Designing an antibody against the KH-like domain of Der

A tryptophan, next to an arginine on a helix, marks the target site on the KH-like domain of the GTPase Der from Roseobacter denitrificans. The binder is an antibody Fv. All structures here, and all verdicts on whether binding rises, falls or holds, are computed rather than measured.

Target sequence: RRVTTAQLNRWLAGMLEAHPPPAPQGKRIKLRYMTQAKTRPPGFVVMCSHPDKVPDSYNRYLVNGLRLDFDMPGTPIRLWMRGQNDA

Starting design: VH: EVQLVQSGAEVKKPGASVKVSCKASGYTFRFFSMHWVRQAPGQGLEWIGGIALLRGAIKYRQKFQGRVTMTADTSTSTVYMELSSLRSEDTAVYYCARVDFDIIDGYRIILTDVWGQGTLVTVSS VL: DVQVTQSPSSLSASVGDRVTITCRSSQSVSSSNGNSYLSWYLHKPGKAPQLLIYEISNRFSGVPDRFSGSGSGTDFTLTISSLQPEDFATYYCMQYYGRRLTFGQGTKVEIK

Antibody residues are labelled heavy or light and numbered sequentially along each chain; all others belong to the target. Each variant is made from, and compared with, the best design so far.

Problem: Is heavy Asp102Gly worth synthesizing for tighter binding?

Solution: No, it is predicted to bind worse. In CDR-H3, the aspartate forms a salt bridge with target Arg10, packs against it and hydrogen-bonds to its backbone. Glycine has no side chain to do this, a plausible cause, though the variant cannot be placed reliably on the target.

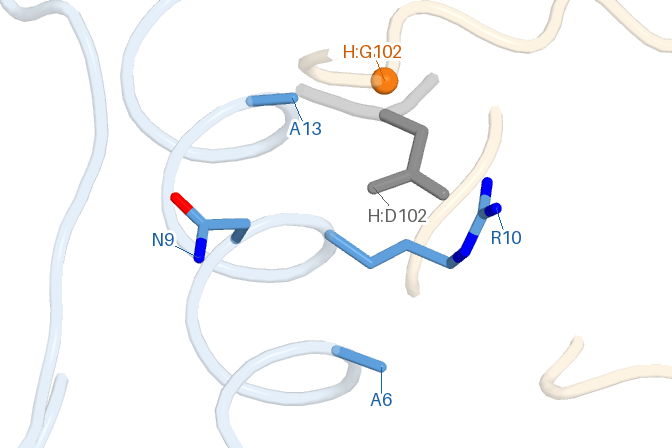
Heavy Asp102Gly is shown near Arg10, with the old side chain gray, the new orange and target residues blue. Dashes in these pictures mark polar contacts in a single prediction; a bond that most other predictions lack is treated as absent in the text.

Problem: Briefly, how do heavy Arg30Asn, Leu54Tyr and Arg108Phe together change binding?

Solution: They sharply erode predicted binding. The swaps remove the arginines that pair with Asp69 and Glu17 and enlarge a leucine resting on Trp11, Gly14 and Met15. No dependable pose emerges, and the blame cannot be divided.

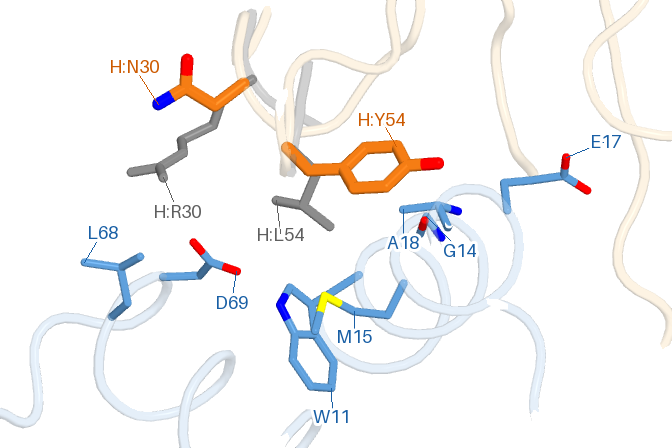
Heavy Leu54Tyr and Arg30Asn are laid onto the earlier design's pose near Trp11, Met15 and Asp69.

Problem: What is the expected effect of heavy Ala52Leu?

Solution: It is expected to enhance binding, and is kept. Alanine makes no lasting contact, whereas leucine reaches from CDR-H2 to Glu17 and Ala18, probably burying more of the helix. Elsewhere, heavy Phe31 gains contact with Trp11, and heavy Asp102 loses its hydrogen bond to the Arg10 backbone.

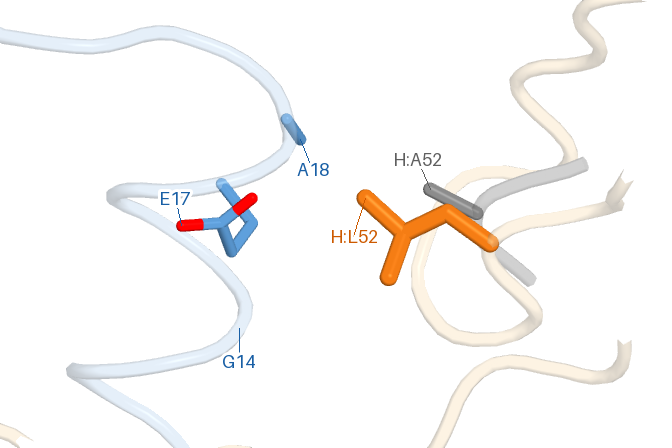
Heavy Ala52Leu is shown with Gly14, Glu17 and Ala18.

Problem: Is binding enhanced by heavy Leu54Tyr alone?

Solution: No, predicted binding is greatly diminished. Leucine lies against Trp11, Gly14, Met15 and Asp69. Tyrosine keeps Gly14 and Met15, hydrogen-bonding to their backbones, but loses Trp11 and Asp69. Hydrophobic fit seems to matter more here than added hydrogen bonds.

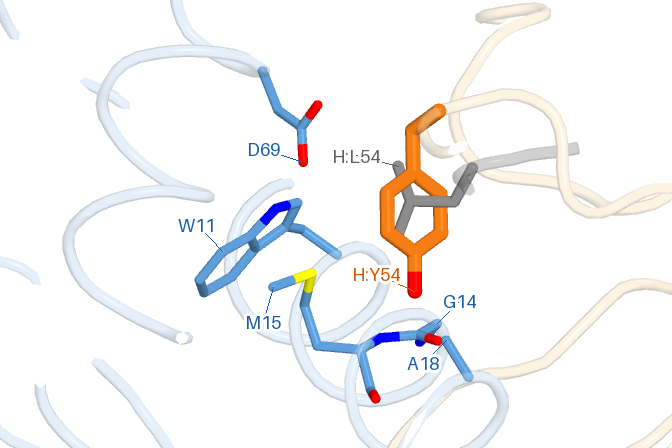
Heavy Leu54Tyr is shown with Trp11, Gly14, Met15 and Asp69.

Problem: Are heavy Phe31Leu, heavy Phe32Asp and light Asn33Thr jointly affinity-enhancing or affinity-reducing?

Solution: They are expected to be reducing. Heavy Leu31 keeps Trp11 but loses Phe70, and heavy Asp32 only grazes Arg10, where the ring had packed. Light position 33 goes from brushing Arg28 and Lys30 to brushing Lys30 alone. Lost aromatic packing is a likely cause, though no swap is isolated.

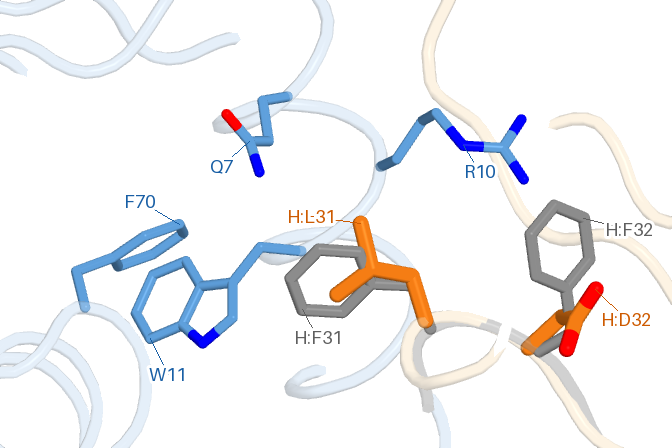
Heavy Phe31Leu and Phe32Asp are shown with Arg10, Trp11 and Phe70.

Problem: Is a variant with heavy Arg30Gln, Arg55Tyr and Gly106Asp worth making for tighter binding?

Solution: No, it is predicted to bind far worse. Beforehand, heavy Arg30 hydrogen-bonds to the Asp69 backbone, heavy Arg55 pairs with Asp69 while lying across Met15 and Ala18, and heavy Gly106 skims Arg32. Removing positive charge near Asp69 may hurt, but the new pose is too uncertain to tell.

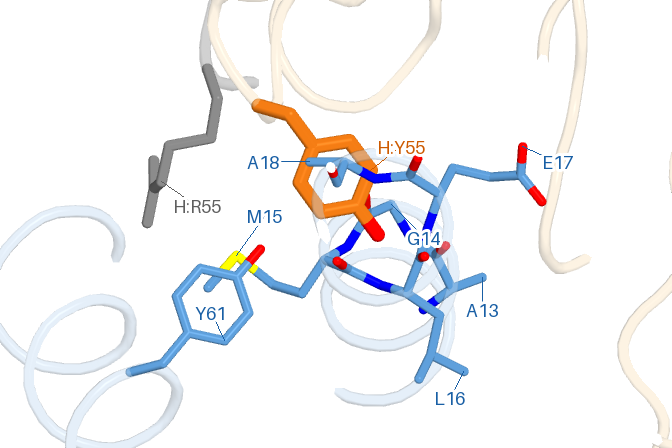
Heavy Arg55Tyr is laid onto the earlier design's pose near Met15 and Ala18.

Problem: How does heavy Ile103Leu change binding?

Solution: It leaves predicted binding about as it is, so isoleucine stays. Both side chains touch Asn9 and Leu12, while leucine trades Ala13 and Tyr33 for Leu16 and Arg32. Heavy Phe101 also gains a backbone hydrogen bond to Arg10. The gains and losses apparently cancel.

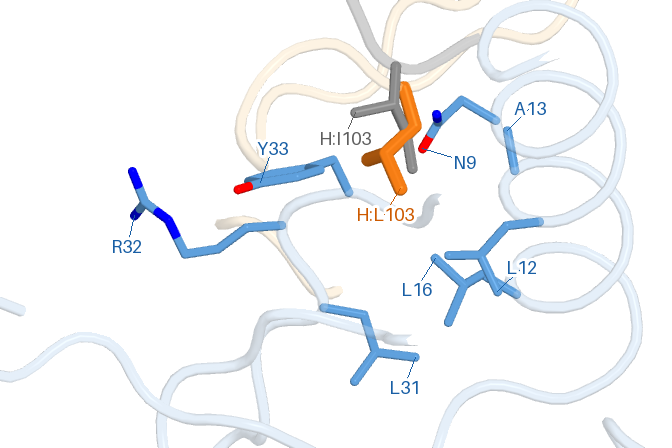
Heavy Ile103Leu is shown with Asn9, Leu12, Ala13 and Leu16.

Problem: What effect should heavy Asp102Tyr have on binding?

Solution: It is expected to diminish binding. The salt bridge and packing with Arg10 give way to glancing contacts with Asn9, Arg10 and Ala13. A new hydrogen bond between the backbones of heavy Gly106 and target Arg32 seems too little compensation. Like the glycine variant, this suggests that Arg10 favors an acidic neighbor here.

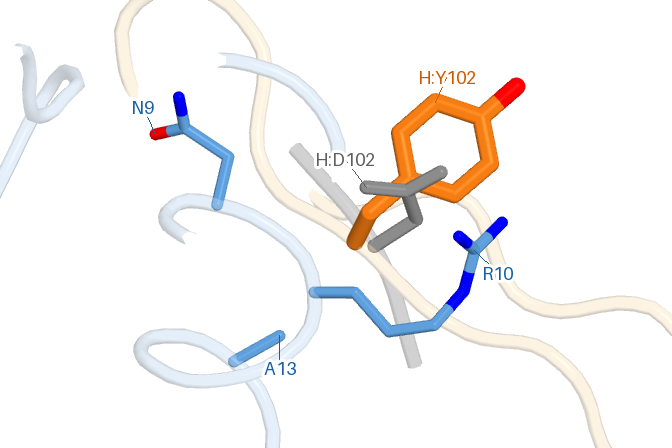
Heavy Asp102Tyr is shown with Asn9, Arg10 and Ala13.

Problem: Does heavy Ile103His enhance binding?

Solution: No, modelled binding is diminished. Histidine retains Asn9 and Ala13 and hydrogen-bonds to the Arg32 backbone, but gives up Leu12 and Tyr33. Since leucine loses Tyr33 without penalty, hydrophobic contact with Leu12 is probably the more important loss.

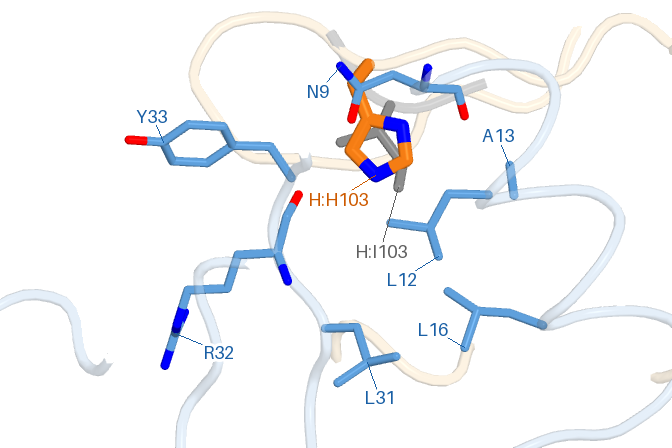
Heavy Ile103His is shown with Leu12, Ala13, Arg32 and Tyr33.

Problem: Should heavy Phe32Tyr, Leu52Ala and Ile103Leu together enhance or reduce affinity?

Solution: They are expected to reduce it. Heavy Tyr32 adds a hydrogen bond to Arg10, but heavy Ala52 loses Ala18 and scarcely reaches Glu17. Heavy Leu103 holds only Leu12 and Ala13, and heavy Asp102 stops packing against Arg10. Undoing the earlier gain at heavy position 52 plausibly contributes.

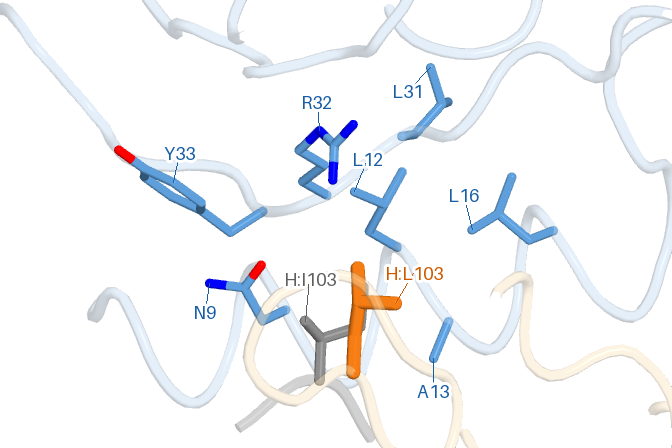
Heavy Ile103Leu is shown with Asn9, Leu12, Ala13 and Tyr33.

Problem: Is heavy Phe32Tyr alone worth synthesizing for tighter binding?

Solution: Yes, it is predicted to bind better, and joins heavy Leu52 in the best design so far. The ring still rests against Arg10, and tyrosine adds a hydrogen bond to it. The benefit likely comes from gaining a polar contact without sacrificing packing, which points to the other swaps as the previous variant's weakness.

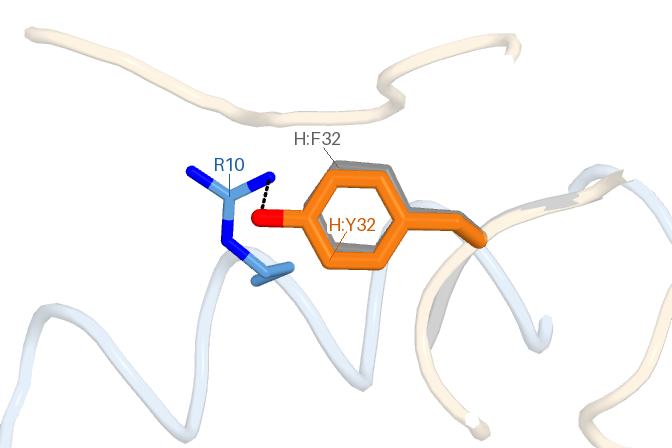
Heavy Phe32Tyr is shown with Arg10.

Problem: Briefly, what do heavy Leu52Ile, Leu54Tyr and Ile103Met do to binding?

Solution: They severely erode computed binding. The original side chains cover the helix from Asn9 to Ala18, and the variant has no trustworthy pose. Tyrosine at heavy position 54 is the leading suspect, given its effect alone, but the other swaps are not cleared.

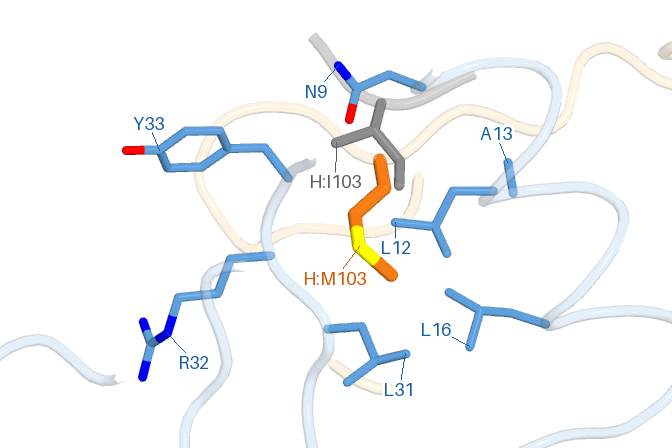
Heavy Ile103Met is shown with Asn9, Leu12 and Ala13.

Problem: What is the expected effect of combining heavy Asp100Val, heavy Phe101Tyr and light Leu38Phe?

Solution: They are expected to enhance binding, and all are kept. Heavy Tyr101 adds Gly14 to the ring's contacts with Ala13 and Glu17. Yet Arg10 loses its salt bridge to heavy position 100, its backbone hydrogen bond with heavy position 101 and its packing with heavy Phe31. Neither heavy Val100 nor either residue at light position 38 touches the target steadily. The contacts do not readily explain the gain.

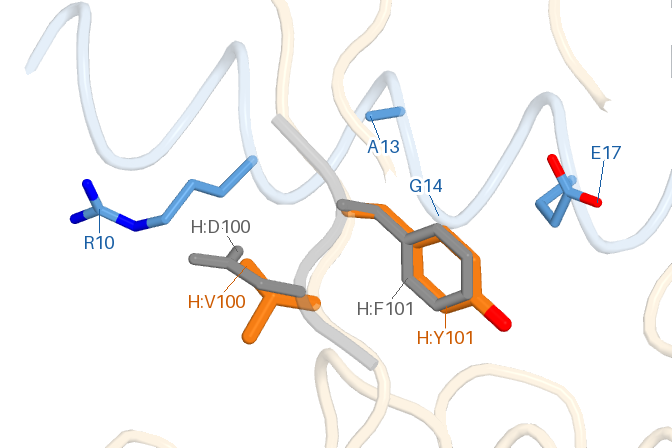
Heavy Phe101Tyr and Asp100Val are shown with Arg10, Ala13, Gly14 and Glu17.

Problem: Is binding enhanced by heavy Arg108Val?

Solution: No, it is predicted to be diminished. Arginine lies against Leu16 and forms a salt bridge with Glu17. Valine makes no stable contact, presumably because it lacks both the reach and the charge.

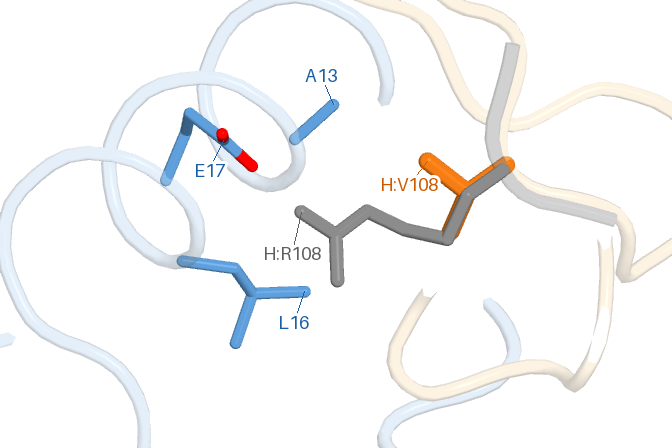
Heavy Arg108Val is shown with Leu16 and Glu17.

Problem: Are heavy Val99Thr, heavy Tyr107Glu and light Asn35Glu together affinity-enhancing or affinity-reducing?

Solution: They are expected to be enhancing, and all are kept. None of the old residues engages the target steadily. Now heavy Glu107 forms a salt bridge with Lys30, and light Glu35 packs and pairs with Arg28. Heavy Thr99 makes no lasting contact, and heavy Ile103 loses Asn9. Matching the charge of this basic loop probably helps, although no swap is tested alone.

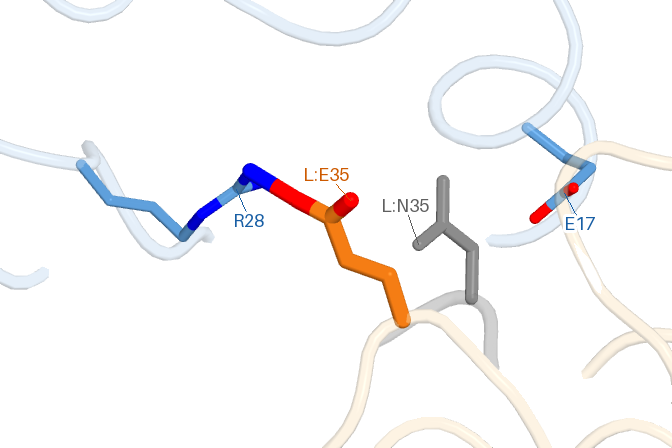
Light Asn35Glu is shown with Glu17 and Arg28.

This last variant is the best overall and is predicted to bind far better than the start. It carries heavy Phe32Tyr, Ala52Leu, Val99Thr, Asp100Val, Phe101Tyr and Tyr107Glu, with light Asn35Glu and Leu38Phe.

Final design: VH: EVQLVQSGAEVKKPGASVKVSCKASGYTFRFYSMHWVRQAPGQGLEWIGGILLLRGAIKYRQKFQGRVTMTADTSTSTVYMELSSLRSEDTAVYYCARTVYDIIDGERIILTDVWGQGTLVTVSS VL: DVQVTQSPSSLSASVGDRVTITCRSSQSVSSSNGESYFSWYLHKPGKAPQLLIYEISNRFSGVPDRFSGSGSGTDFTLTISSLQPEDFATYYCMQYYGRRLTFGQGTKVEIK

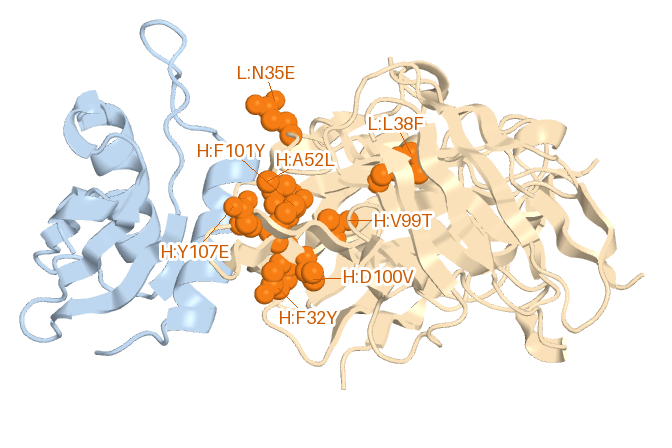
The whole final complex shows the target pale blue, the binder pale orange and side chains that differ from the start as orange spheres.

The predictions favor a binder that covers the target helix with hydrophobic side chains: leucine at heavy 52 against Glu17 and Ala18, leucine at heavy 54 against Trp11, Gly14 and Met15, and isoleucine or leucine at heavy 103 against Leu12. Arg10 is best served by tyrosine at heavy 32 and aspartate at heavy 102. The rings of heavy Phe31 and Tyr101 add packing, though their support comes only from combined swaps.

Around that core, the predictions favor opposite charges: heavy Arg108 at Glu17 and, less certainly, heavy Arg30 and Arg55 near Asp69, with glutamates at heavy 107 and light 35 facing Lys30 and Arg28. Light Tyr96 and Arg99 also contact Glu17 but are untested. The swaps to avoid are tyrosine at heavy 54, glycine or tyrosine at heavy 102, histidine at heavy 103 and valine at heavy 108. A new hydrogen bond appears to pay here only when the existing packing survives.